Scientist: How does an antibody grip a helical surface crowded with acidic side chains, with arginines and a few greasy patches mixed in? That is the problem on this DUF3887 domain-containing protein from Actinomycetes.

The target is: MPAHGPLGSVREALRKLRDAEETLRDAVDVARTAGHTWQEIGDLLGTSRQAAFQRFGRPVDPTTGVSMTDLKPPDALDRARELVAELVGCQWQEVRRDFDDRMRAAVGEHELQLAWAQVAGSVGRYEGMGEPYARSTGDHTVVRMPLAFEAGERTVQVTYREDGQVAGLWIRPPEE

The starting Fv, numbered sequentially along each chain, is: VH: EVQLVESGGGLIQPGGSLRLSCAASGFILDLFRMSWVRQAPGKGLEWVSVIDYDGNTYYADSVKGRFTISRDNSKNTLYLQMSSLRAEDTAVYYCARGRTNYFIYWGQGTMVTVSS VL: DIQMTQSPFTLSASVGDRVTITCRASQSISNYLNWYQQKPGKAPKLLIYAASKLQSGVPSRFSGSESGTDFTLTISSLQPEDFATYYCQQSYNNIYTFGQGTKVEIK

Structure prediction before any mutation:
Amino acid sequence: MPAHGPLGSVREALRKLRDAEETLRDAVDVARTAGHTWQEIGDLLGTSRQAAFQRFGRPVDPTTGVSMTDLKPPDALDRARELVAELVGCQWQEVRRDFDDRMRAAVGEHELQLAWAQVAGSVGRYEGMGEPYARSTGDHTVVRMPLAFEAGERTVQVTYREDGQVAGLWIRPPEE
Amino acid sequence: EVQLVESGGGLIQPGGSLRLSCAASGFILDLFRMSWVRQAPGKGLEWVSVIDYDGNTYYADSVKGRFTISRDNSKNTLYLQMSSLRAEDTAVYYCARGRTNYFIYWGQGTMVTVSS
Amino acid sequence: DIQMTQSPFTLSASVGDRVTITCRASQSISNYLNWYQQKPGKAPKLLIYAASKLQSGVPSRFSGSESGTDFTLTISSLQPEDFATYYCQQSYNNIYTFGQGTKVEIK
Repeated sequence: MPAHGPLGSVREALRKLRDAEETLRDAVDVARTAGHTWQEIGDLLGTSRQAAFQRFGRPVDPTTGVSMTDLKPPDALDRARELVAELVGCQWQEVRRDFDDRMRAAVGEHELQLAWAQVAGSVGRYEGMGEPYARSTGDHTVVRMPLAFEAGERTVQVTYREDGQVAGLWIRPPEE
Repeated sequence: EVQLVESGGGLIQPGGSLRLSCAASGFILDLFRMSWVRQAPGKGLEWVSVIDYDGNTYYADSVKGRFTISRDNSKNTLYLQMSSLRAEDTAVYYCARGRTNYFIYWGQGTMVTVSS
Repeated sequence: DIQMTQSPFTLSASVGDRVTITCRASQSISNYLNWYQQKPGKAPKLLIYAASKLQSGVPSRFSGSESGTDFTLTISSLQPEDFATYYCQQSYNNIYTFGQGTKVEIK
């Protein structure tokens, strides 16, 4: 009965959809390993480069392919996600928790509030957080977090020292 | 202000089911890793489960296959569905939010008693 | 697989004493070790994170240190409000592990 009735047909279609999505994800992974860009994949999907990366991207440096397991601190991506979530939530004290001494002296709660207000004035309401990516440069790790807004996109860039302190925080236009 | 309020605890027989809720306010729940941590009477703390911001879930071995963590973003609420309850599941259950590596915000807990 | 062995299980001390509580990890966990204080009937409170960093609002008499896989919480001059149970907690993997706890009793 369920396997042959209208609900059975819904179940079968959902299974096929899930299987096709897994196949697509595997194919995208193969294409990335072969050196194809997120722009090329986005063009095939009918989406932007950033949307393709948000949907299928893994936490690797897109310019070098270096695994994020080599990062210092090794949890830099998770730290950045949490910092950006606090920024989006206007939790200024939490954003500053791991600032190094220079950052703490230079960027107070008021400065964060003003910077965020400027973003909201330029591109509107926050709508979503993309997949972060990072690269190590000497003794620092730079994490980039794509953010979507009503009228545009921004990338939050967080620079970490090896001990996990924040050495830099920037809100930039999209890389392209 | 960040607040976490657990509810849904009570007395239940072994083999029963119970759903705990944790109402969150002052932050967008699905942007953070959220955990359940329990404490049996007179005993230490035991981490139970976590759901991350991507929706991936992880469980302590003692509850894997019996407990399910989930969330409802429209209600800003975290859940723990407990099934096949055992006497050793008797504990105060806390929900907690923090950074990846530690827990800063805790609720006051809800008591679950599994007894005949 | 990471085990946290906390000692002592119970500690009696007088106000003003220096109190030391230790945790040993079964393998290297870097500085992914935190300390919590819990008073009866209350939720735990974070004291120390990243092995040695003091949480905001925590008195400076609390400190943390590490040597290899050994971690230490120190209370330099015990106060009456420090009667509590203390827990270490590792976060090196995606499965968090607490020590067994140390109950500090006022002598």

Colleague: Every structure and binding change here comes from computer prediction, with nothing measured at the bench.

Scientist: What do heavy-chain Tyr53Met, Asn101Pro and Ile104Leu do? Tyr53 hydrogen-bonds to target Asp78 and lies against Arg81 and Glu82. Asn101 bonds to target Asp75, and Ile104 rests on target Arg97.

Colleague: Predicted binding is essentially unchanged, so the start stays. Both hydrogen bonds go, but Met53 and Leu104 keep the packing, and heavy-chain Tyr102 gains a bond to target Arg97, perhaps compensating.

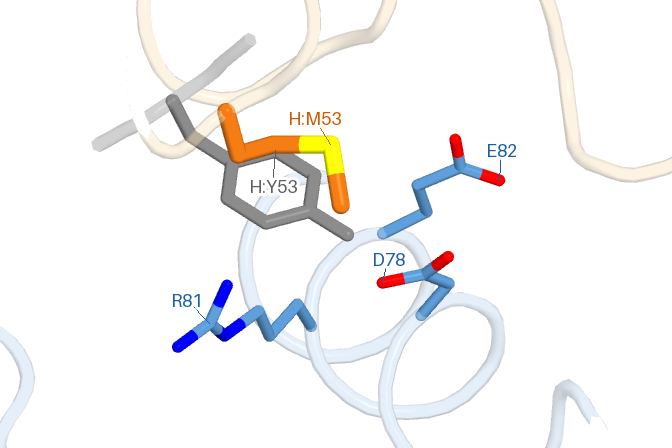
Heavy-chain Tyr53Met beside target Asp78, Arg81 and Glu82, with the old side chain gray, the new one orange and the target blue. The close-ups each come from a single predicted structure, whose polar contacts are dashed; the discussion ignores those that don't recur across predictions.

Scientist: And heavy-chain Gly26Asn, Arg33Tyr and Tyr53Lys? Gly26's backbone bonds to target Gln91, while Arg33 grazes target Asp78 and Glu82, which Tyr53 contacts.

Colleague: A large predicted loss, with no dependable docking. Lysine might be repelled by target Arg81, but the mutations can't be separated.

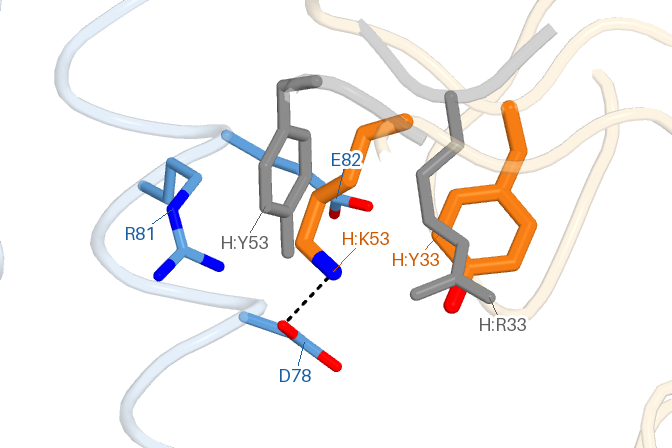
Heavy-chain Tyr53Lys and Arg33Tyr near target Asp78, Arg81 and Glu82.

Scientist: What about heavy-chain Leu31Tyr and Gly98Phe? Leu31 sits against target Ala85, and Gly98 just brushes target Glu82.

Colleague: The predicted loss is large, and the antibody's placement becomes uncertain. The old contacts don't explain it.

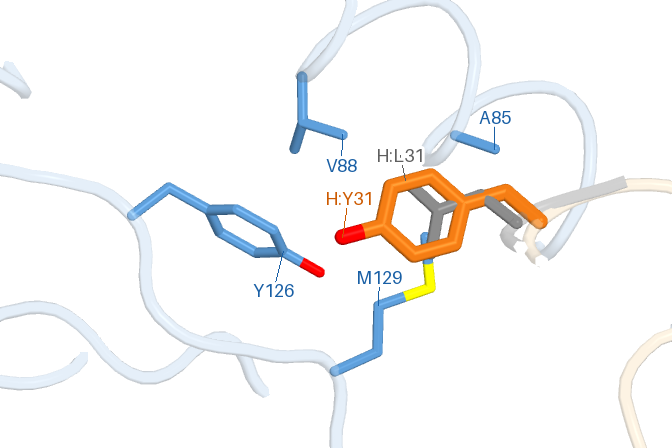
Heavy-chain Leu31Tyr with target Ala85, Val88, Tyr126 and Met129.

Scientist: Next are heavy-chain Phe27His and Phe32Lys. Phe27 skims target Gln91, and Phe32 covers target Ala85 and Glu86.

Colleague: They bring a large predicted loss and no settled complex. Lysine may be a poor substitute for a flat ring over alanine.

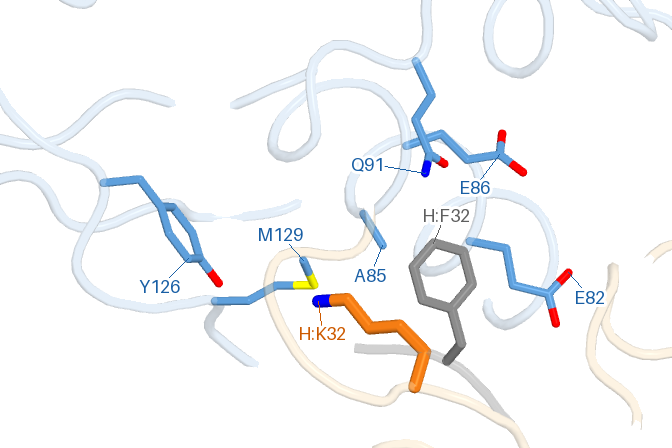
Heavy-chain Phe32Lys, overlaid on the earlier pose, near target Ala85 and Glu86.

Scientist: How about heavy-chain Leu31Trp and Arg99His? Besides Leu31's contact with target Ala85, this changes an arginine that salt-bridges target Glu86 and Asp98, bonds to Glu94's backbone and lies along Arg97.

Colleague: Again the predicted loss is large, without a reliable pose. Histidine, shorter and mostly neutral, probably can't replace those links, though tryptophan may contribute.

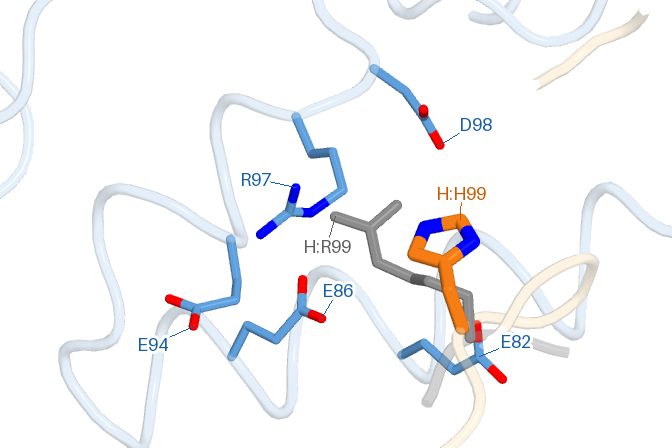
Heavy-chain Arg99His among target Glu86, Glu94, Arg97 and Asp98.

Scientist: And heavy-chain Leu31Ile, at target Ala85, with light-chain Gln55Val? Gln55 hydrogen-bonds to target Arg97.

Colleague: Docking turns uncertain, a large predicted loss. Valine's side chain can't make that bond, and isoleucine's branching may also matter.

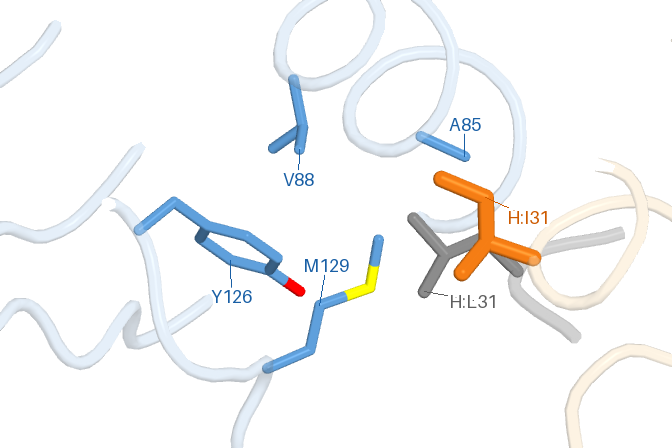
Heavy-chain Leu31Ile near target Ala85, Val88, Tyr126 and Met129.

Scientist: Take heavy-chain Arg99Gly and Asn101Ser with light-chain Tyr49Phe. Arg99 has its salt bridges, Asn101 bonds to target Asp75, and Tyr49 grazes target Arg97 and Asp98.

Colleague: This step gives a large predicted loss and no trustworthy arrangement. Deleting the arginine side chain amid so many acids is a plausible cause.

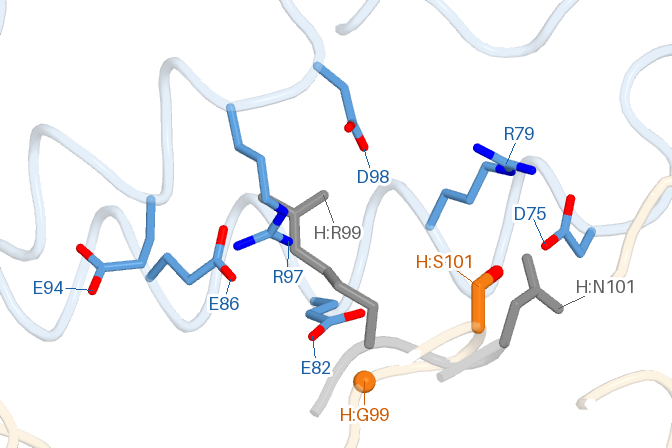
Heavy-chain Arg99Gly and Asn101Ser near target Asp75, Glu86 and Asp98.

Scientist: What of heavy-chain Leu31Pro and Gly98Lys, by target Ala85 and Glu82, plus light-chain Tyr32Lys? That tyrosine lies against target Pro74 and bonds to Asp75.

Colleague: A large loss is predicted, with the pose unresolved. Simply adding positive charge near acids seems insufficient, and proline may distort its loop.

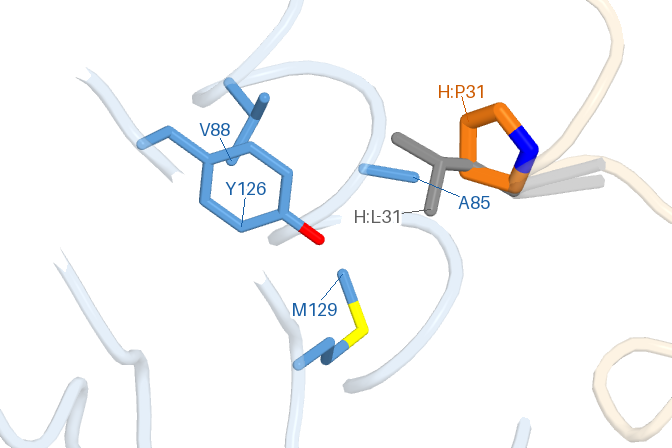
Heavy-chain Leu31Pro, overlaid on the earlier pose, near target Ala85 and Met129.

Scientist: And heavy-chain Ile28Phe and Arg97Leu? Ile28 has no steady target contact, and that arginine only skims target Glu86 and Gln91.

Colleague: The result is a large predicted loss with no clear docking. Such light contacts don't account for it, though the arginine may support its loop.

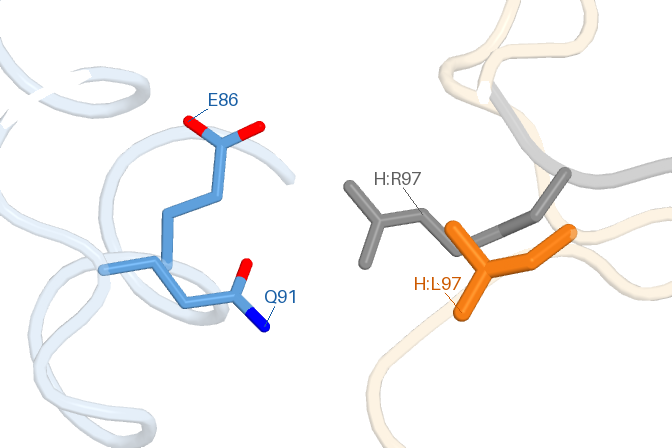
Heavy-chain Arg97Leu near target Glu86 and Gln91.

Scientist: What happens with heavy-chain Gly98Phe, Asn101Pro and Ile104Leu together? The old residues meet target Glu82, Asp75 and Arg97, respectively.

Colleague: A large predicted gain makes this the best design so far. The new side chains hardly touch the target, but their neighbors adjust. Heavy-chain Arg97 salt-bridges target Glu94, heavy-chain Thr100 leans on target Arg79, and heavy-chain Tyr102 bonds to target Arg97. I infer a better-shaped CDR-H3 loop. Each mutation appeared earlier without a gain, so the combination seems to matter.

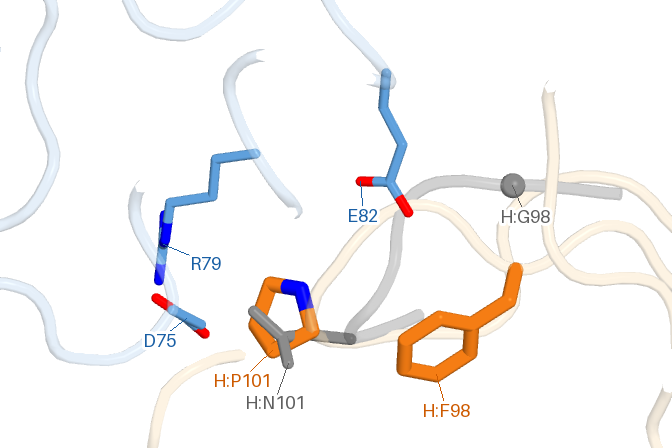
Heavy-chain Asn101Pro and Gly98Phe near target Asp75, Arg79 and Glu82.

Scientist: Onto that go heavy-chain Asp30Ser, Leu31Tyr and Tyr53Met. Asp30 has no steady contact, Leu31 now touches target Ala85 and Met129, and Tyr53 meets target Asp78 and Arg81.

Colleague: That is a predicted gain, and all three carry forward. Tyr31 keeps the packing and adds a hydrogen bond to target Tyr126, while Met53 keeps its neighbors without bonding. The new bond may help, as may shedding an acid near an acidic target. Heavy-chain Tyr31 and Phe98 fared badly together earlier, so their surroundings apparently matter.

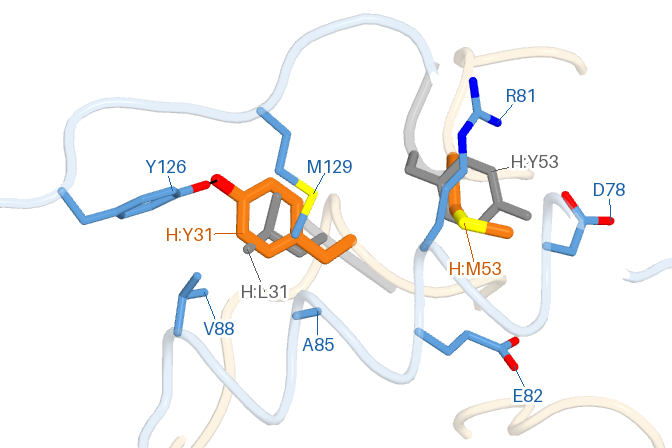
Heavy-chain Leu31Tyr and Tyr53Met with target Asp78, Arg81, Ala85, Tyr126 and Met129.

Scientist: And heavy-chain Arg33Ala and Tyr105Phe? Arg33 now salt-bridges target Asp78, and Tyr105 touches and hydrogen-bonds to target Glu94.

Colleague: They produce a predicted loss and are dropped. Phe105 still touches that glutamate but can't bond, and Ala33 loses contact. Either missing polar link could be responsible.

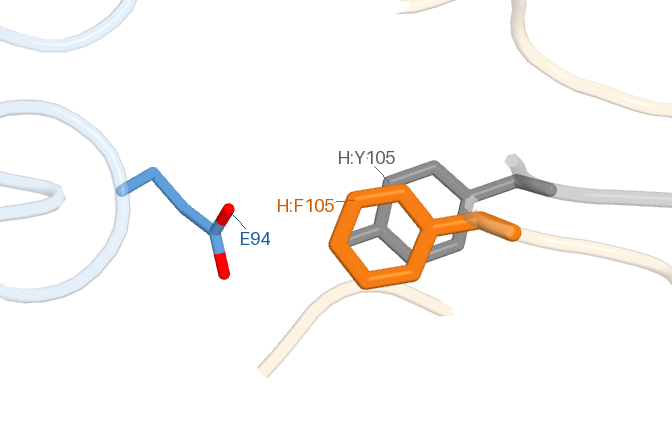
Heavy-chain Tyr105Phe beside target Glu94.

Scientist: Consider heavy-chain Arg33Leu and Thr100Asn with light-chain Tyr32His. Arg33 pairs with target Asp78, Thr100 nestles against target Asp75 and Arg79 and bonds to Glu82, and Tyr32 bonds to target Asp75.

Colleague: Here the predicted loss is large, leaving no credible pose. Disturbing several partners of the target's acids at once is probably too much.

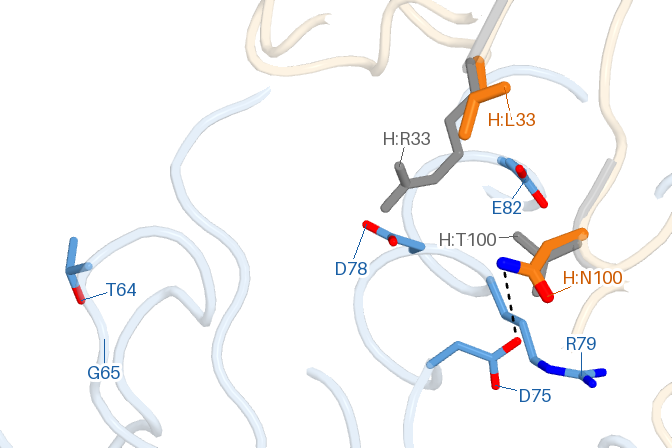
Heavy-chain Thr100Asn and Arg33Leu near target Asp75, Asp78, Arg79 and Glu82.

Scientist: What about heavy-chain Pro101Asn and Tyr105Trp? Pro101 brushes target Arg79 and Arg97, and Tyr105 bonds to target Glu94.

Colleague: The complex becomes uncertain, with a large predicted loss. Reverting the proline may loosen the loop, or tryptophan may not fit.

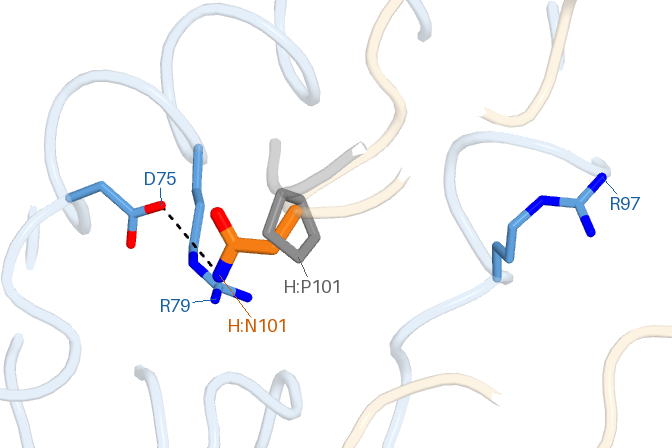
Heavy-chain Pro101Asn near target Asp75, Arg79 and Arg97.

Scientist: And heavy-chain Phe98Leu and Phe103Leu? Phe98 grazes target Glu82, and Phe103 has no steady contact.

Colleague: A predicted gain, giving a new best design so far. Neither leucine adds contact, but the pose shifts. Heavy-chain Phe32 regains target Glu86 and heavy-chain Arg33 adds a backbone bond with target Glu82, while heavy-chain Arg99 leaves both glutamates. Smaller side chains may let the loop settle differently.

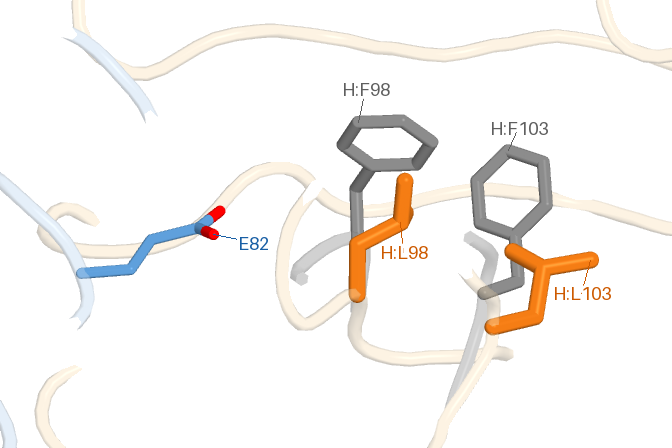
Heavy-chain Phe98Leu and Phe103Leu with target Glu82.

Scientist: How do heavy-chain Arg99Asp and Leu104Glu fare? Both old residues rest against target Arg97, and Arg99 also touches target Leu83 and bonds to Glu94's backbone.

Colleague: Prediction shows a large loss and no stable placement. Acids might seem to suit target Arg97, but the carboxylates around it probably repel them.

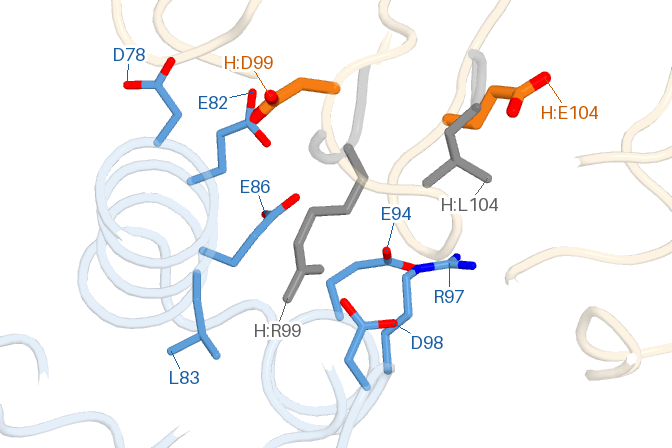
Heavy-chain Arg99Asp and Leu104Glu, overlaid on the earlier pose, near target Glu86, Glu94, Arg97 and Asp98.

Scientist: And heavy-chain Phe32Met, Asp54Glu and Leu104Ile? Phe32 spans target Glu82, Ala85 and Glu86, Asp54 salt-bridges target Arg81, and Leu104 touches target Arg97.

Colleague: These bring a large predicted loss. Met32 retains only target Glu82. Glu54 keeps its bridge but approaches target Glu131, and Ile104 keeps its contact. Lost ring coverage and charge repulsion are both plausible causes.

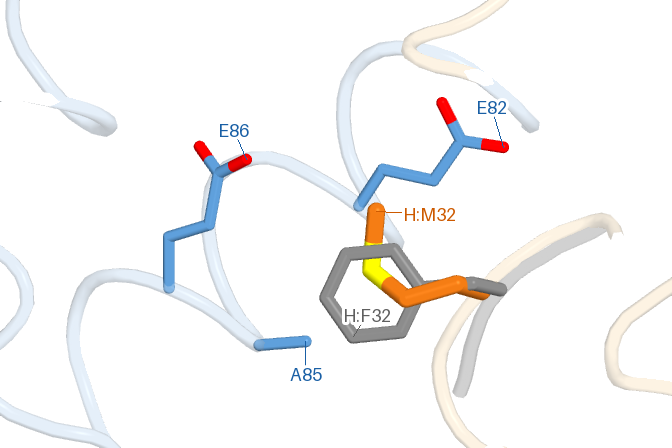
Heavy-chain Phe32Met with target Glu82, Ala85 and Glu86.

Scientist: Which design is best overall?

Colleague: The one carrying heavy-chain Asp30Ser, Leu31Tyr, Tyr53Met, Gly98Leu, Asn101Pro, Phe103Leu and Ile104Leu, a large predicted gain over the start with a confidently modelled interface.

Its sequence is: VH: EVQLVESGGGLIQPGGSLRLSCAASGFILSYFRMSWVRQAPGKGLEWVSVIDMDGNTYYADSVKGRFTISRDNSKNTLYLQMSSLRAEDTAVYYCARLRTPYLLYWGQGTMVTVSS VL: DIQMTQSPFTLSASVGDRVTITCRASQSISNYLNWYQQKPGKAPKLLIYAASKLQSGVPSRFSGSESGTDFTLTISSLQPEDFATYYCQQSYNNIYTFGQGTKVEIK

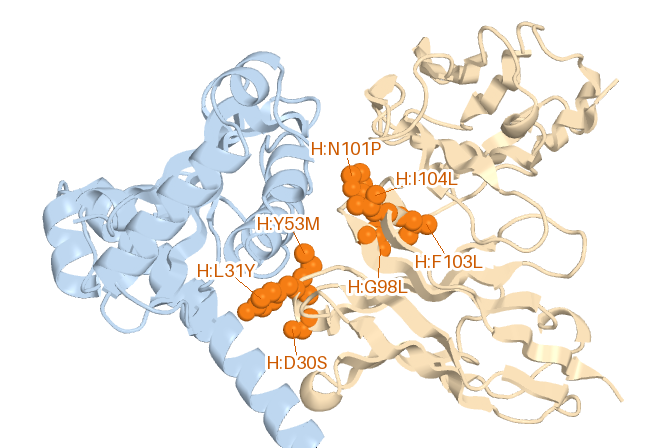
The final complex, with the target pale blue, the binder pale orange and side chains that differ from the start as orange spheres.

Scientist: So what does this target want?

Colleague: The predictions favor precise partners for its acids: heavy-chain Arg33 for target Asp78, heavy-chain Thr100 for Glu82, heavy-chain Arg97 for Glu86, heavy-chain Tyr105 for Glu94 and light-chain Tyr32 for Asp75. Target Arg81 takes a short acid, heavy-chain Asp54, and target Arg97 takes light-chain Gln55's hydrogen bond.

They also favor aromatic rings at heavy-chain 31 and 32 over target Ala85, and a CDR-H3 that keeps Arg99, with proline at 101 and leucines at 98, 103 and 104. They disfavor acids at heavy-chain 99 and 104, replacing heavy-chain Phe32 and stripping away polar partners. Since every step combines mutations, these preferences remain inferences.